Interviewer: A loop methionine stands out at this site on our target, a DinB family protein from an Acidimicrobiia bacterium.

The target sequence is: MERPIRSKAVSERQNLAEFLDYQRATILLKTHGLDSTQAATRSVTPSTLTLAGIVKHLAWVEDHWFQWIFNGVDTIEPWASAPFDQDRDWEFNTARDDDIADTRILYEQACERSRRVYEGAGLDDLSVGMRDNEPFSMRWIMLHMIEETARHAGQADLLREAIDGETGQ

The starting antibody Fv, numbered sequentially along each chain, is: VH: EVKLVESEGGLVQPGSSMKFSCTASGFSVGDHLMAWVRQVPGKGLEWVANIREETDETDYLDSLKSRFIISRDNAKNILYLQMSSLKSEDTATYYCARSTDFVPMAYWGQGTTLTVSS VL: DIVMTQSQKFMSTSVGDRVSVTCKASQNIHRLLAWYQQKPGQSPKALIYSASYRASGVPDRFTGSGSGTDFTLTINNVQSEDLAYFCQQYYTLTLTFGGGTKLEIK

How do they meet?

Designer: That methionine, target M130, lies against heavy-chain P104 and light-chain Y90, and its backbone hydrogen-bonds to that of heavy-chain D101. The same target loop carries hydrophobic V128 and charged R131, D132 and E134. All the complexes here are models, and the binding outcomes are predicted from them, not measured.

Interviewer: What happens with heavy-chain R52K/light-chain H30Q?

Designer: Computed binding goes up, making this variant the baseline. Light-chain H30 has no steady contact, whereas glutamine rests on target L126 and hydrogen-bonds to the backbone of D124 and L126. Heavy-chain K52 keeps arginine's packing on target D132 and adds a salt bridge to E134. Light-chain L32 and Y91 also reach target L126, while heavy-chain E54 loses both a hydrogen bond and a like-charge approach to target D132. Either substitution could be responsible.

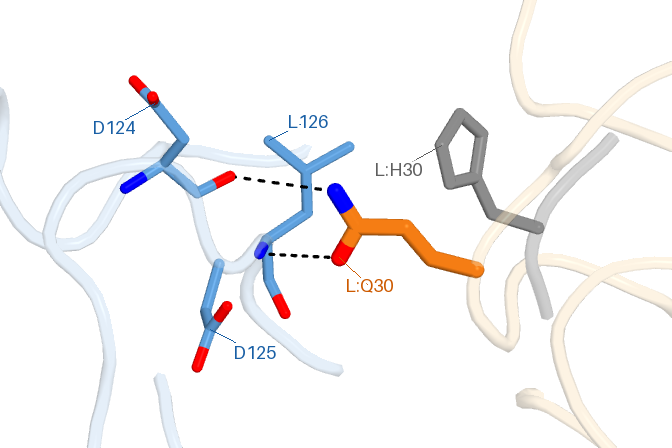
Light-chain H30Q, with the old side chain gray, the new one orange, and target D124, D125 and L126 blue. Only one of the repeated predictions is pictured each time, with dashes for its possible hydrogen bonds; some don't hold up in repeat predictions, and the text doesn't count them.

Interviewer: And heavy-chain L33G/light-chain Q30S?

Designer: That is inferior by the score, so the baseline stays. Glycine gives up leucine's packing on target D132 and N133, and serine, probably too short, loses glutamine's hydrogen bonds. The salt bridge from heavy-chain K52 and a hydrogen bond from light-chain Y53 disappear too, although heavy-chain D101 gains contacts with target W68 and I69.

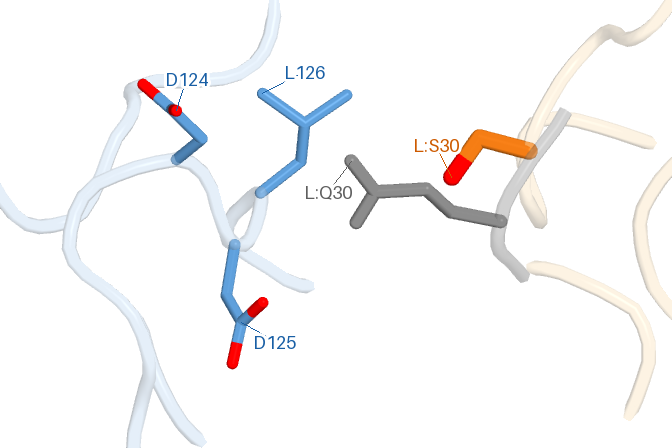
Light-chain Q30S beside target D124, D125 and L126.

Interviewer: How does heavy-chain D56S/light-chain L32V fare?

Designer: It is superior by the score, and both substitutions carry forward. The contacts don't explain why. Heavy-chain position 56 has no steady partner either way, and valine meets target L126 and P135 just as leucine does.

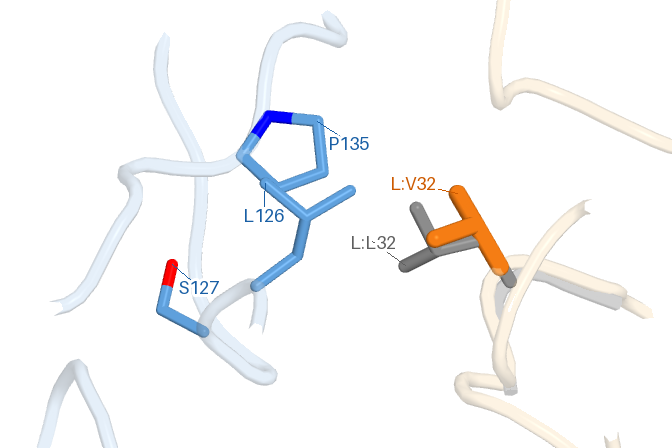
Light-chain L32V with target L126, S127 and P135.

Interviewer: What about heavy-chain T100V alone?

Designer: Computed binding goes down, so threonine stays. Both residues only graze target M130. They are similar in shape, so the hydroxyl may matter within the antibody's own loop, but the contacts offer no explanation.

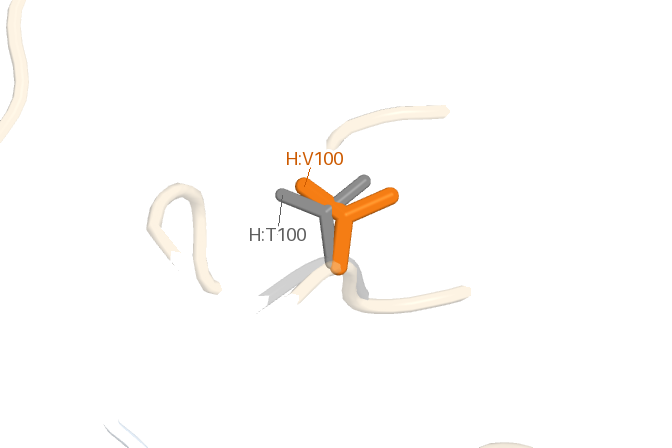
Heavy-chain T100V, with no target residue close enough to draw.

Interviewer: What does heavy-chain V103D/light-chain Y53V do?

Designer: It is inferior by the score and is dropped. Light-chain Y53 hydrogen-bonds to the backbone of target N71 and lies across G72 and V128, and valine keeps none of that. Heavy-chain position 103 only brushes target M130 before and after, though its new charge could also carry a cost.

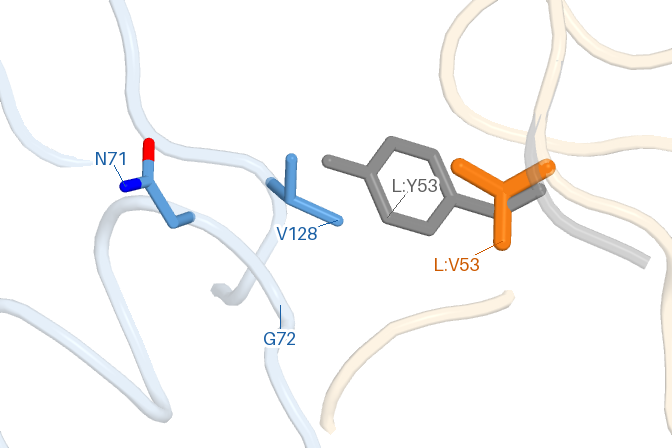
Light-chain Y53V near target N71, G72 and V128.

Interviewer: And heavy-chain E54L/light-chain Y90T?

Designer: Computed binding goes down, and neither is kept. Uncharged leucine cannot replace glutamate's salt bridge to target R131. Where the tyrosine ring presses against target M130, the smaller threonine only skims M130 and N133. Both losses plausibly contribute.

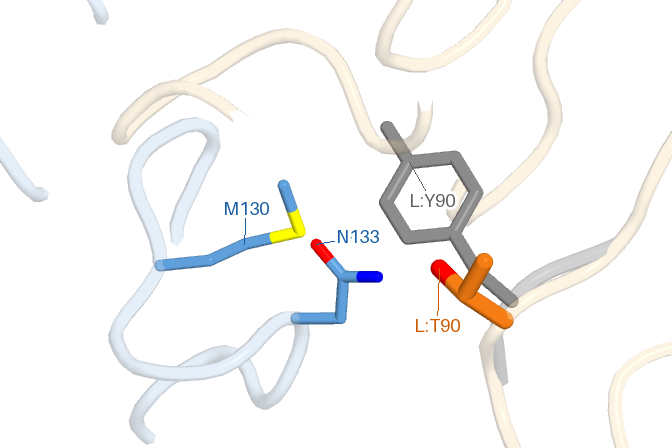
Light-chain Y90T with target M130 and N133.

Interviewer: How about heavy-chain E54D/light-chain Y53W?

Designer: By the score, it is inferior to the baseline. Aspartate retains the salt bridge to target R131 but sits near D132, another negative charge. Tryptophan covers target N71, G72 and V128, yet lacks tyrosine's hydrogen bond to the backbone.

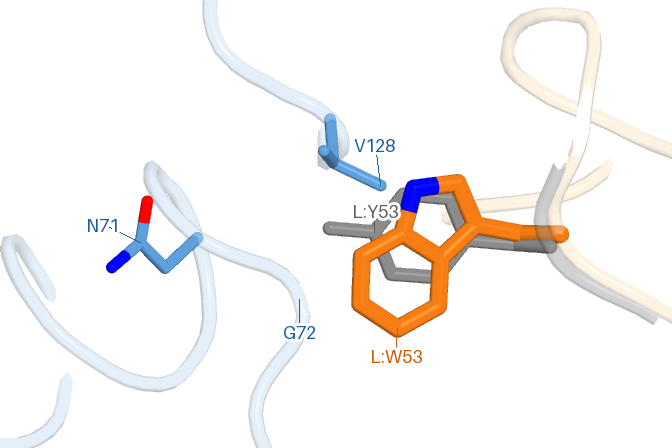
Light-chain Y53W beside target N71, G72 and V128.

Interviewer: What comes of light-chain Y53F/Y90R?

Designer: Computed binding goes down, leaving the baseline in place. Phenylalanine still rests on target G72 and V128, but without a hydroxyl it cannot bond to the N71 backbone. Arginine maintains contact with target M130, though a flexible, charged side chain may suit methionine less than an aromatic ring does.

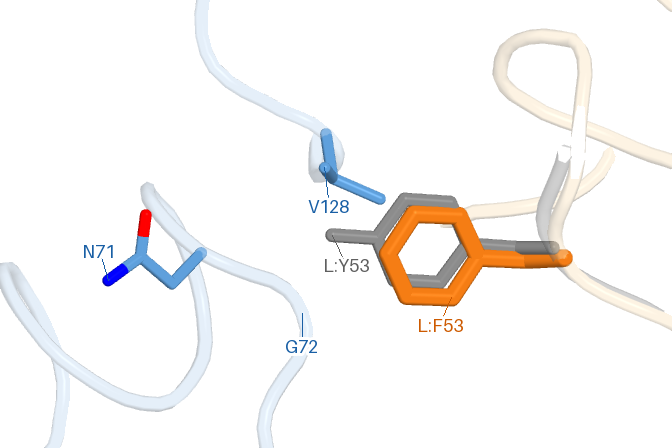
Light-chain Y53F with target N71, G72 and V128.

Interviewer: And heavy-chain E53S?

Designer: Computed binding goes up, and this becomes the baseline. Glutamate forms a salt bridge with target R131 but also brings its charge close to D132. Serine gives up that bridge, keeps the backbone hydrogen bond with target D132 and adds another hydrogen bond to that residue. Trading repulsion for a neutral donor apparently outweighs the lost bridge.

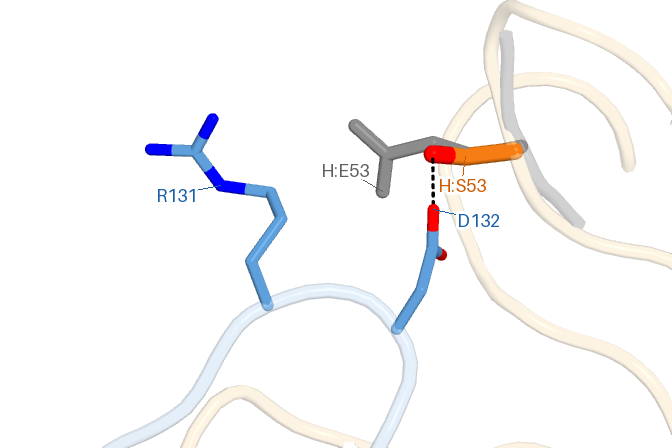
Heavy-chain E53S beside target R131 and D132.

Interviewer: Where does light-chain Y49L/Y91V land?

Designer: It is far inferior by the score, so both tyrosines remain. Light-chain Y49 leans on target V128, and light-chain Y91 on target L126, while their smaller replacements hardly reach those partners. Light-chain Y53 also loses contact with target G72. Being hydrophobic seems insufficient without the reach of a ring.

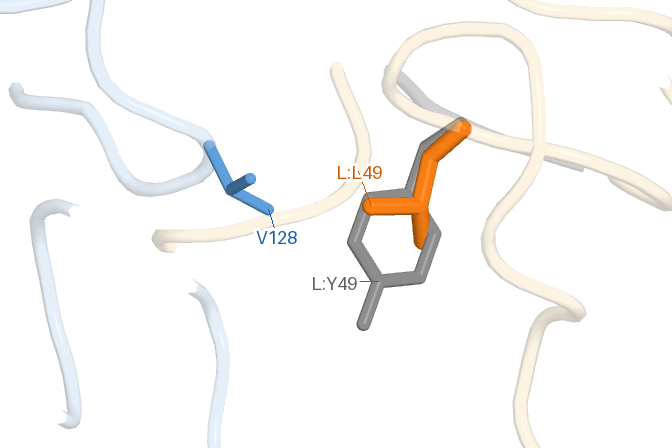
Light-chain Y49L with target V128.

Interviewer: What about light-chain Y49F?

Designer: Computed binding is essentially unchanged, and the baseline keeps tyrosine. Either ring sits against target V128, which suggests the hydroxyl contributes little here.

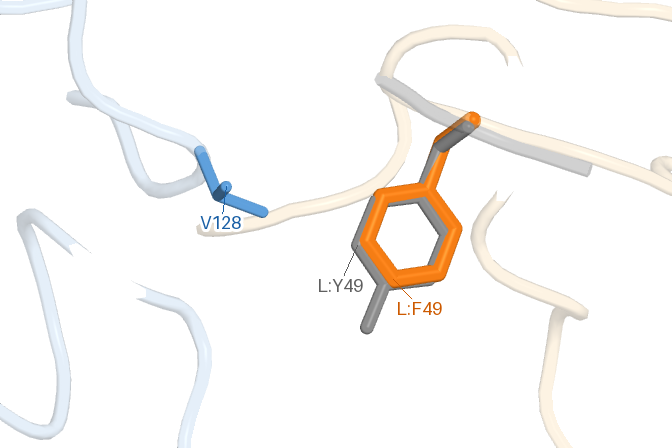
Light-chain Y49F beside target V128.

Interviewer: How does heavy-chain L33D/P104I do?

Designer: Computed binding goes down sharply, and the pair is discarded. In the baseline, leucine contacts target D132 and N133, and proline contacts target M130. The variant has no reliably modeled position, so its contacts are unknown. Aspartate might repel target D132, and losing proline might reshape the antibody loop, but both ideas are conjecture.

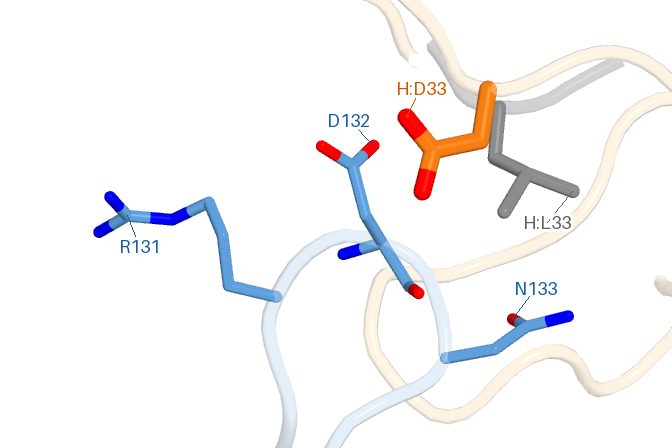
Heavy-chain L33D, laid onto the earlier design's pose, with target R131, D132 and N133.

Interviewer: And heavy-chain V103L?

Designer: Leucine is inferior by the score, so valine stays. Each makes only glancing contact with target M130 and N133, which leaves the decline unexplained.

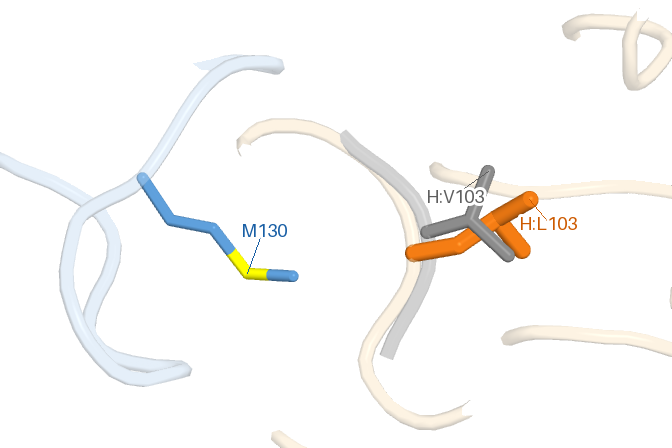
Heavy-chain V103L near target M130.

Interviewer: What happens with heavy-chain D101G?

Designer: Computed binding goes down, and aspartate is retained. The backbone-to-backbone hydrogen bond with target M130 survives, so the contacts don't account for it. Glycine may make the antibody loop more flexible and costlier to hold in place.

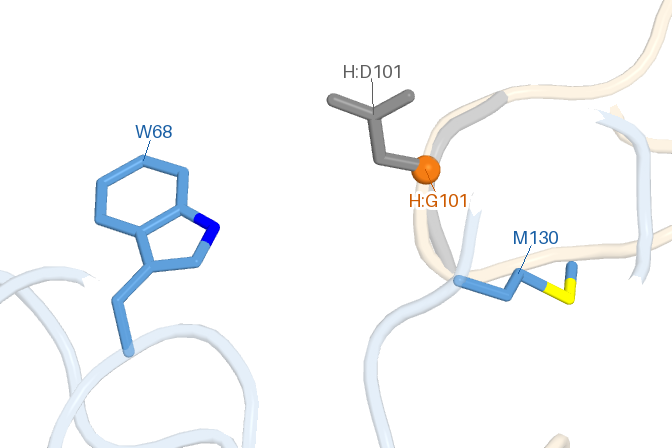
Heavy-chain D101G with target W68 and M130.

Interviewer: What about light-chain Y53W/L95F?

Designer: By the score it is far inferior, and the baseline stands. Tryptophan touches target G72 and V128 but again lacks the hydrogen bond to N71. Phenylalanine settles against target N133, which leucine scarcely reaches, so added contact is no guarantee of a gain. The size of the drop can't be pinned on either substitution.

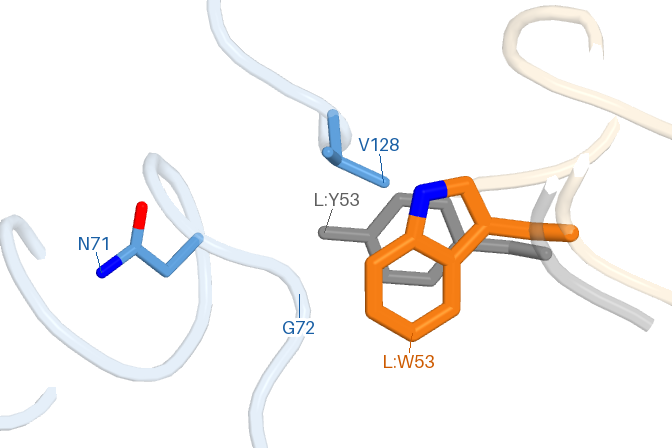
Light-chain Y53W near target N71, G72 and V128.

Interviewer: Which design is best overall?

Designer: The one combining heavy-chain R52K/E53S/D56S with light-chain H30Q/L32V. It is far superior to the start by the score, and its interface is predicted with confidence.

Its sequence is: VH: EVKLVESEGGLVQPGSSMKFSCTASGFSVGDHLMAWVRQVPGKGLEWVANIKSETSETDYLDSLKSRFIISRDNAKNILYLQMSSLKSEDTATYYCARSTDFVPMAYWGQGTTLTVSS VL: DIVMTQSQKFMSTSVGDRVSVTCKASQNIQRVLAWYQQKPGQSPKALIYSASYRASGVPDRFTGSGSGTDFTLTINNVQSEDLAYFCQQYYTLTLTFGGGTKLEIK

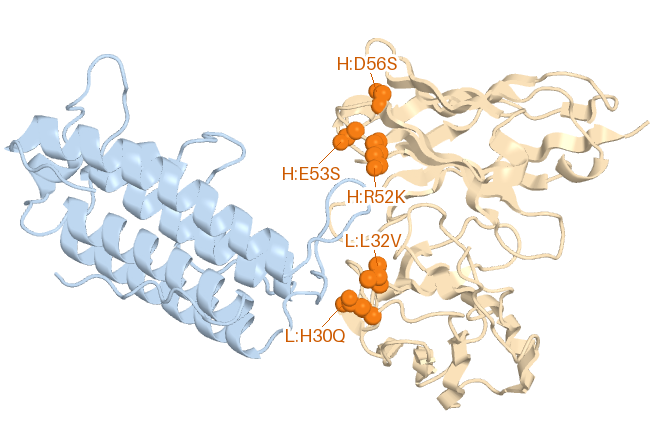
The whole final complex, with the target pale blue, the binder pale orange and the side chains that differ from the start as orange spheres.

Interviewer: So what does this target want from a binder?

Designer: The predictions favor rings against its hydrophobic residues: light-chain Y91 on target L126, light-chain Y49 or phenylalanine on target V128, and light-chain Y90 with heavy-chain P104 on target M130. Heavy-chain F102 covers target W68, V128 and G129, though no variant tests it.

They also favor hydrogen bonds to the target's backbone, from light-chain Q30 and Y53 and heavy-chain D101. Every replacement of light-chain Y53 loses that bond and accompanies lower computed binding, although always alongside another substitution.

Around acidic target D132 and E134, the preferred heavy-chain arrangement is a small neutral donor at 53, lysine at 52 and leucine's bulk at 33. Of those, only the serine's benefit is isolated.

The predictions argue against placing acids beside target D132, shrinking the aromatic contacts, or assuming that a side chain with little target contact is free to change. At heavy-chain T100, D101 and V103, single substitutions lower computed binding even though the contacts look the same.